# Designing a minibinder for a YHS domain-containing protein

The target is a YHS domain-containing protein from Verrucomicrobiae.

Target sequence: MKTLHGCLAACILLASCAQDAEQPTAHAVSRIAPPKPKPAPMPYPLETCLVTDDDLDEMDERVSTVHRGQTFEFCCKPCLAKFKKHPEKYAAIFSSKQ

Starting binder sequence: SKKARAIEYMEAYGKKSSYGLYKMYHELRKENPDQKELIEQLEQLLMELDDEEDEKIMEKIFDTIDKL

Every structure and effect described here is computed by a prediction model, and no binding has been measured.

## The binder's second and third helices

What does Y19L/Y25R/R29M/L49D do to the starting binder? Y19 lies against target V51 and hydrogen-bonds to target Y90, while Y25 grazes target E61 and C76. R29 forms a salt bridge with target D60, and the backbone of L49 bonds to target K85.

Prediction: A large loss, with no reliable placement of the binder. Leucine and methionine cannot make the polar contacts of the side chains they replace, which may contribute.

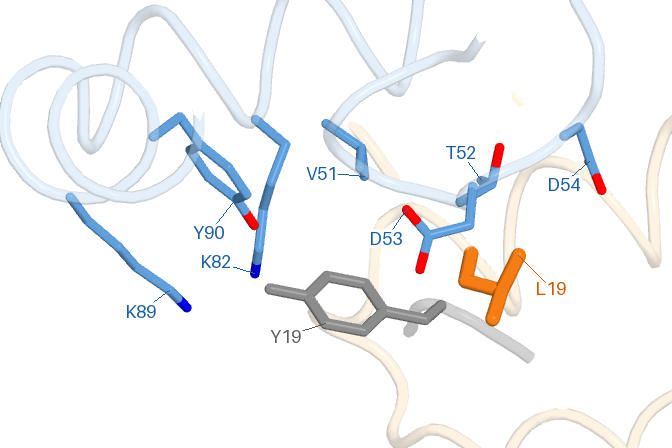
Y19L laid onto the earlier pose near target V51 and Y90, with the old side chain gray, the new one orange and target residues blue. These views use one predicted model apiece and draw its polar contacts as dashes; a bond that most other predictions lack is treated as absent in the text.

How does R29F/E43D fare? R29 pairs with target D60. E43, on helix 3, rests against target K77 and P78, close to the like charge of target E61.

Prediction: The variant is expected to be a weaker binder, and its pose is uncertain. Phenylalanine cannot form a salt bridge, and the shorter aspartate may reach less of the target.

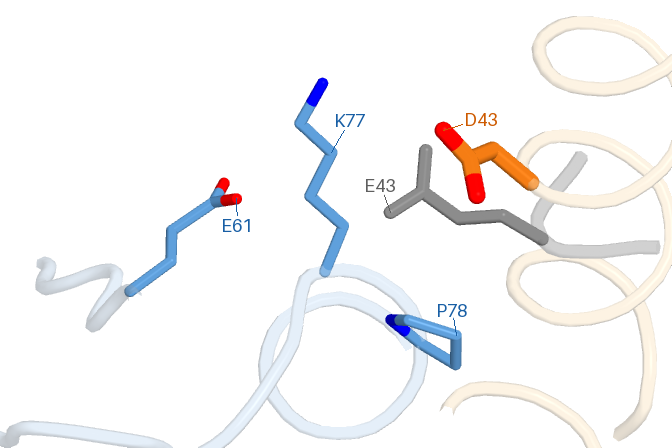
E43D beside target E61, K77 and P78.

What about Y22R/E43I? Y22, on helix 2, covers target V51, T52, P78 and C79, and E43 sits on target K77 and P78.

Prediction: These changes are predicted to impair binding severely, leaving no dependable pose. A charged arginine probably suits that largely nonpolar patch poorly, though isoleucine may share the blame.

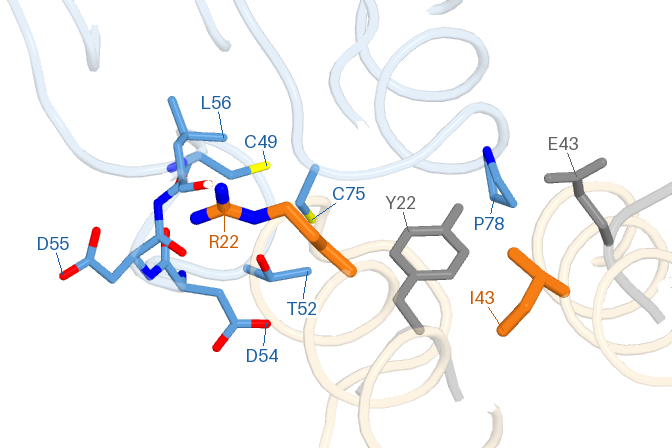
Y22R/E43I laid onto the earlier pose, with target residues including T52, D54, C75 and P78.

What happens with two tyrosines, K23Y/E43Y? K23 makes a salt bridge with target D54, and E43 lies near target E61, K77 and P78.

Prediction: Another large loss, again without a clear binding position. Removing the like charge near target E61 is apparently not enough when the partner of target D54 also goes and two rings must be accommodated.

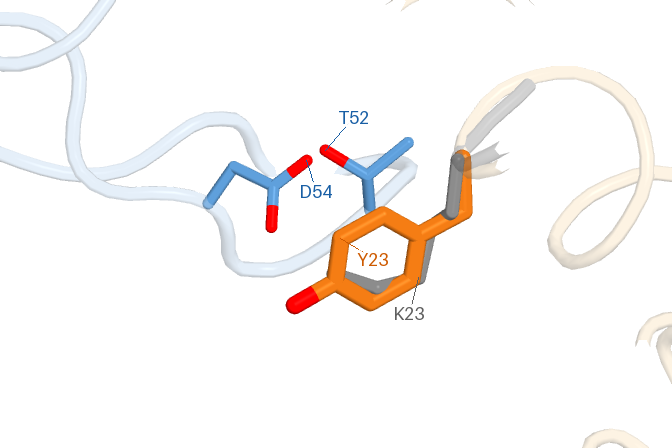
K23Y laid onto the earlier pose beside target T52 and D54.

## Around target V51, P78 and K82

What follows from Y22I alone, which replaces the ring over target V51, T52, P78 and C79 with a smaller, branched side chain?

Prediction: This variant is expected to be a stronger binder and becomes the working design. I22 nestles against target P78, C79 and K82, and binder D51 gains salt bridges with target K82 and K89. A compact hydrophobic group may let the surrounding surfaces settle together more favorably.

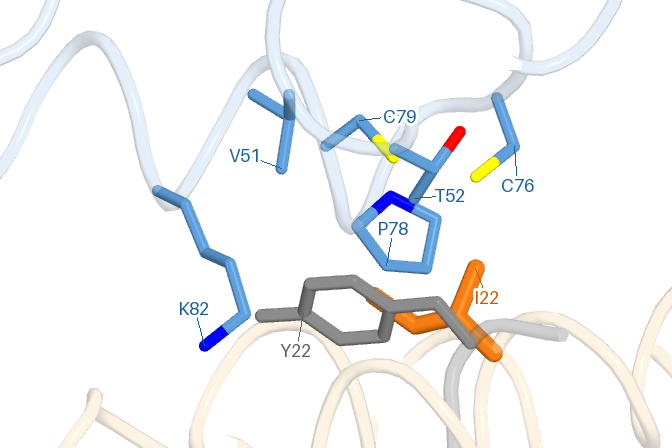
Y22I among target V51, T52, P78, C79 and K82.

Does S18E make a difference? S18 hydrogen-bonds to target K82, and glutamate brings a negative charge near that lysine.

Prediction: Binding is essentially unchanged, so S18 stays. E18 leans on target K82 without a salt bridge, and I22 picks up target T52, but binder Y19 and D51 lose their contacts with that lysine. The gains and losses seem to cancel.

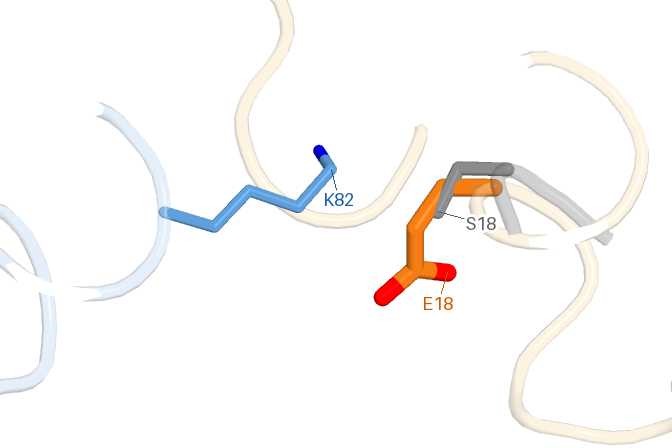
S18E next to target K82.

What comes of Y19A/R29Y/E43Y/L46W? In the working design, Y19 touches target V51, K82 and Y90, and R29 pairs with target E61. E43 and L46 both meet target P78.

Prediction: The variant is expected to be a far weaker binder, and the model cannot place it with confidence. Alanine gives up most of the surface at position 19, while two large rings may crowd target P78.

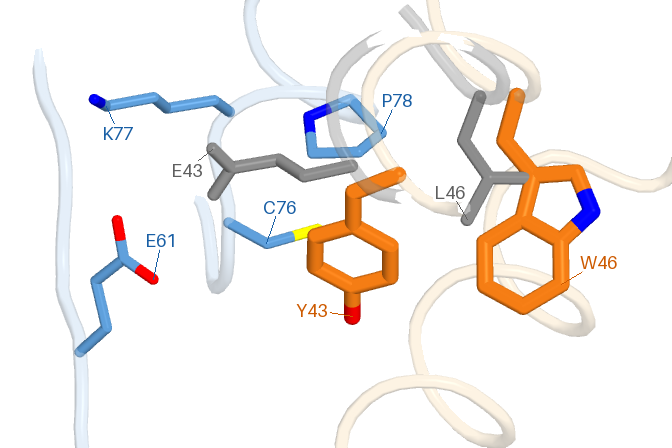
E43Y/L46W laid onto the earlier pose near target E61, C76, K77 and P78.

And Y19I/R29Q/L46Y/D50R? Y19 contacts target V51, K82 and Y90, R29 bridges to target E61, L46 rests on target P78, and D50 hydrogen-bonds to target H86.

Prediction: A large loss, with the pose left unresolved. One plausible cause is the arginine at position 50, which brings positive charge to a lysine-rich part of the target, but no single change can be blamed.

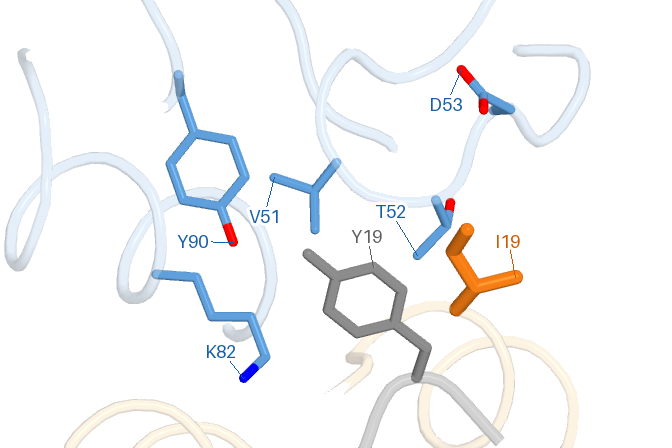
Y19I laid onto the earlier pose near target V51, T52, K82 and Y90.

Where does K16E/S18E/Y19I/E52D lead? Binder loop residues K16 and E52 have no lasting contact with the target. S18 bonds to target K82, and Y19 touches target V51, K82 and Y90.

Prediction: A large gain, and all four changes enter the working design. E16 forms a salt bridge with target K89 and E18 with target K82, while binder D51 lets go of both. I19 fits against target V51, T52 and K82, and binder D52 stays uninvolved. Binder I22 trades target K82 for T52, whose backbone now bonds to binder K23.

Better charge matching and a closer fit around target T52 probably help, although the credit cannot be divided. Y19I also appeared in the previous variant, so a group's outcome says little about each member.

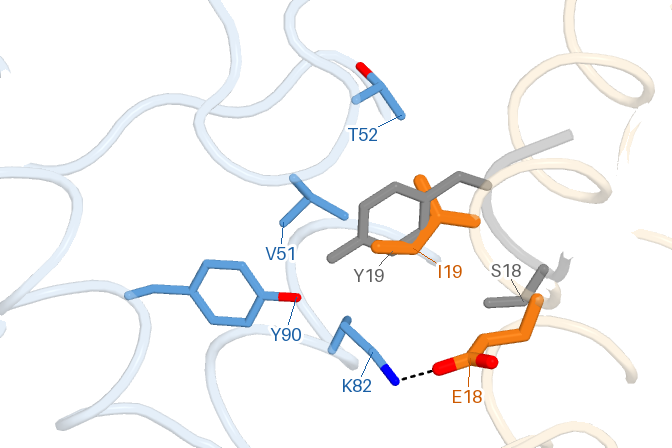
Y19I/S18E with target V51, T52, K82 and Y90.

## The flanks at target D60 and K85

What is the effect of R29L/E43P/E48R/D50E? R29 now pairs with target D60 and E61, and E43 lies on target K77 and P78. The backbone of E48 bonds to target K85, while D50 engages target K82, K85 and H86.

Prediction: The changes are predicted to impair binding. L29 has no steady partner, P43 keeps only target P78, and R48 hardly reaches target K85. E50 forms a salt bridge with that lysine, but binder L49 loses its backbone bond to it. The new bridge apparently cannot offset the losses, and proline may also strain helix 3.

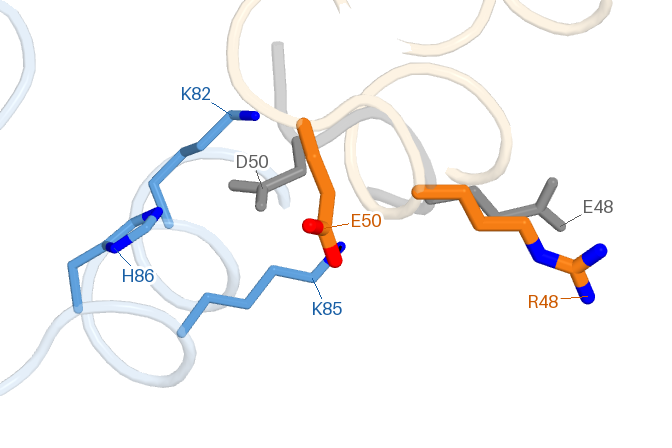
D50E/E48R near target K82, K85 and H86.

Does a larger ring matter in Y25W? Y25 rests against target C76.

Prediction: There is no appreciable change, and the tyrosine stays. W25 only brushes target C76, and binder R29 loses its bridge to target E61. The extra ring area seems to find little to cover.

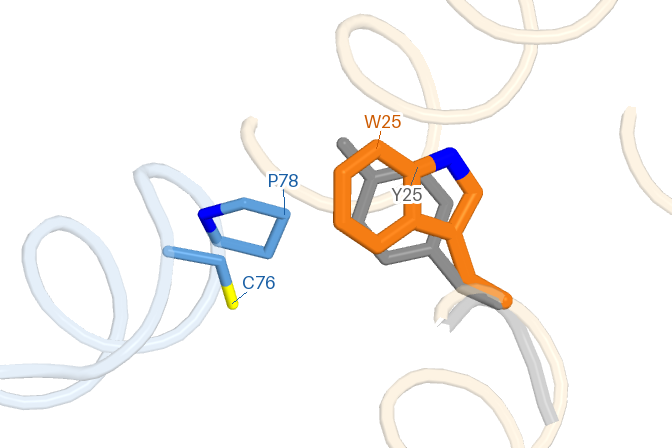
Y25W beside target C76 and P78.

What about E40A, at a helix 3 position with no regular target contact?

Prediction: Binding holds level, and the change is not kept. Alanine makes no steady contact either, as expected for a position outside the interface.

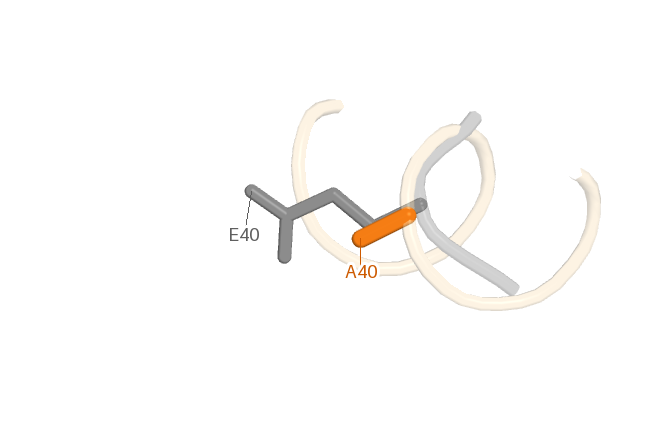
E40A, with no target residue near enough to be drawn.

How does Y13A/L49R turn out? Y13, on helix 1, hydrogen-bonds to the backbone of target V51, and the backbone of L49 bonds to target K85.

Prediction: This is expected to be a weaker binder. A13 no longer reaches the target, R49 only skims target K85, and binder D50 loses its backbone bond to target K82. The missing tyrosine hydroxyl and a positive charge near the lysines could each contribute.

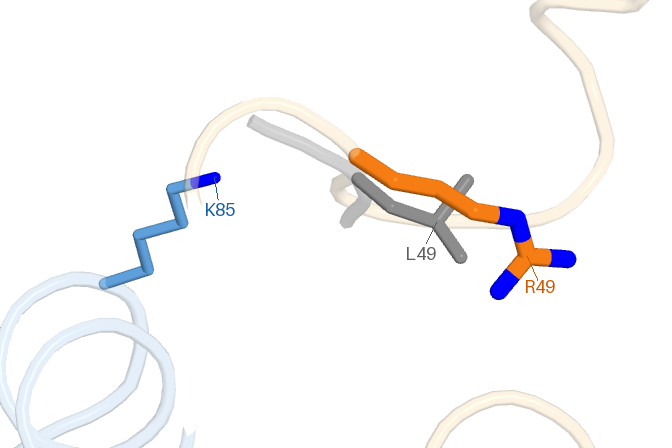
L49R near target K85.

What if Y25W is combined with R29K? Y25 touches target C76, and R29 bridges to both target D60 and E61.

Prediction: The pair is predicted to improve binding and is carried forward. W25 lies against target C76, K29 pairs only with target D60, and binder I22 loses touch with target T52. These contacts do not explain the gain. Since Y25W alone was neutral, the lysine or the combination is probably responsible.

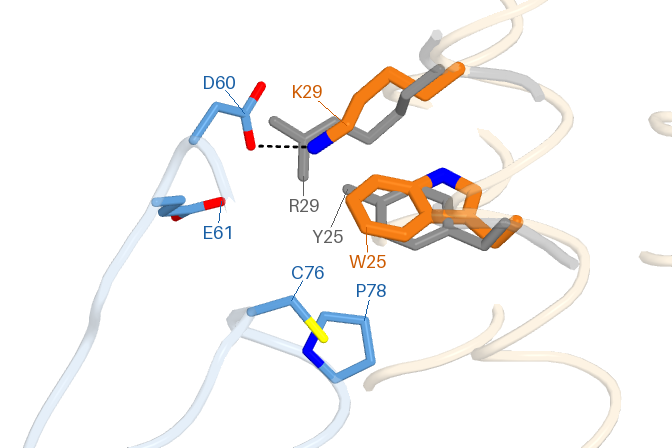
R29K/Y25W with target D60, E61, C76 and P78.

What does K29R/L49T do? K29 pairs with target D60, and L49 meets target K85 through its backbone.

Prediction: A loss, even though both contacts survive and binder D50 gains a salt bridge with target K82. The contacts offer no explanation. Lysine may suit position 29 better beside W25, or leucine may help shape the loop.

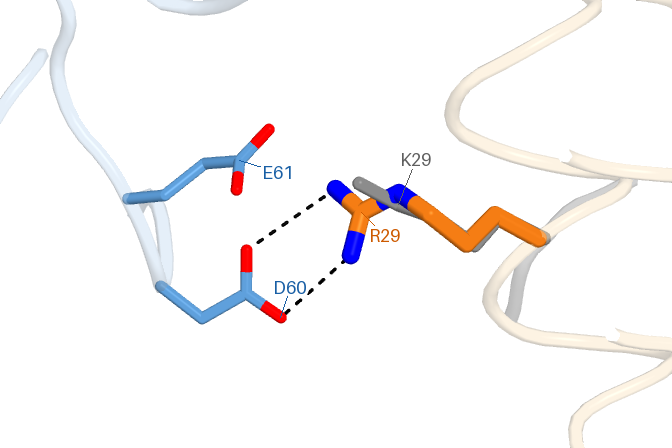
K29R near target D60 and E61.

## The rim near target K82 and K85

How does E18S/E40K compare with the working design? E18 forms a salt bridge with target K82, while E40 has no steady partner.

Prediction: The two are about even, so the working design stands. S18 hydrogen-bonds to target K82, K40 remains free, and binder W25 adds contact with target P78. Binder K29 loses its bridge to target D60, and binder D50 its backbone bond to target K82. As before, either serine or glutamate appears to serve at position 18.

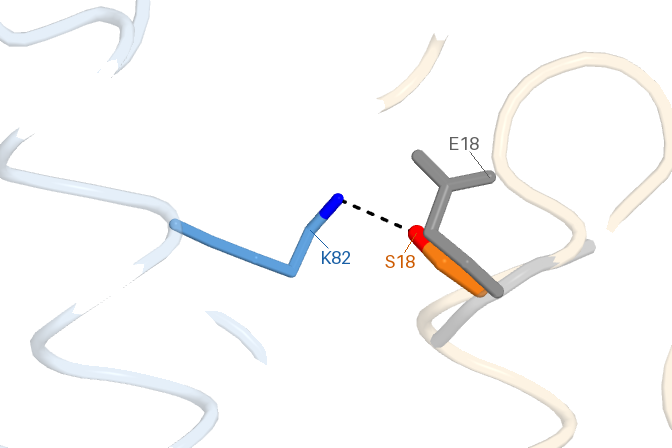
E18S next to target K82.

Does S17P matter? S17 begins helix 2 and makes no persistent contact with the target.

Prediction: The effect is negligible, and serine is retained. P17 makes no steady contact either, and proline is generally tolerated at the start of a helix.

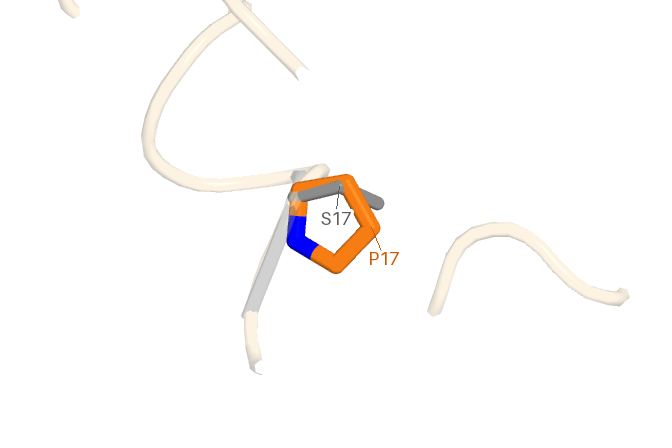
S17P, with no target residue close enough to show.

What happens with E48V/L49F? Both original residues hydrogen-bond to target K85 through their backbones.

Prediction: The variant is expected to be a weaker binder. Both backbone bonds persist, but binder D50 loses its contacts with target K82 and K85, and binder K29 its bridge to target D60. The new side chains may shift the loop, and valine removes a negative charge near the target's lysines.

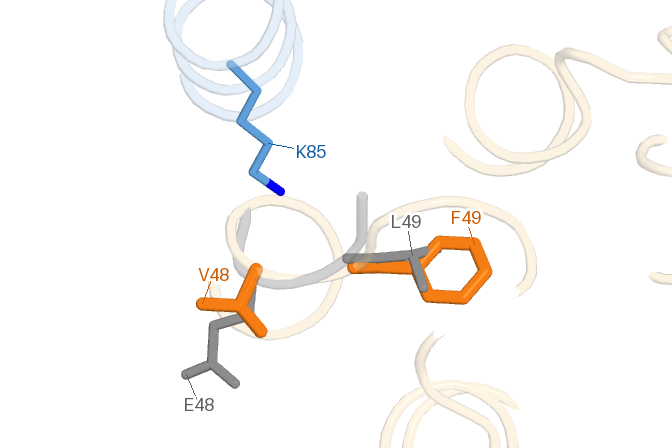
L49F/E48V beside target K85.

## What this target wants from a binder

The best design overall carries K16E/S18E/Y19I/Y22I/Y25W/R29K/E52D. It has a confidently modelled interface and is expected to be a far stronger binder than the starting design.

Final sequence: SKKARAIEYMEAYGKESEIGLIKMWHELKKENPDQKELIEQLEQLLMELDDDEDEKIMEKIFDTIDKL

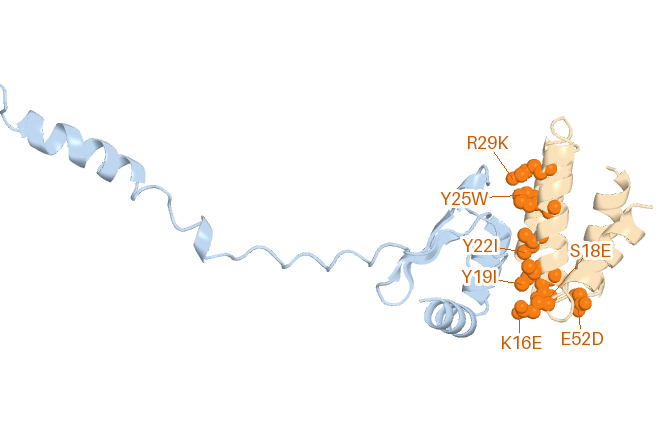
The final complex, with the target pale blue, the binder pale orange and the side chains that differ from the start as orange spheres.

The predictions favor compact hydrophobic side chains at the center of the interface: binder I22 on target P78 and C79, and binder I19 on target V51 and T52. Only Y22I shows a predicted gain on its own. Binder W25 covers target C76, H26 meets target M59, C75 and C76, and L46 and M47 rest on target P78. H26 and M47 were never varied, so their importance is inferred from contacts.

Around this center, the predictions favor complementary charges. Binder E16 and E18 face target K89 and K82, although serine also works at position 18. Binder K23 and K29 face target D54 and D60. The backbone of binder residues 47 to 49 holds target K85, and binder D50 bonds to target H86. Binder positions 17 and 40 tolerate the changes tried.

The predictions argue against an uncharged residue at binder position 23 or 29, large rings at 43 or 46, and arginine at 22 or at 48 to 50. They also favor leaving binder Y13, L49 and E43 alone, despite the like charge beside E43. These cautions all come from variants with several changes, so each is tentative.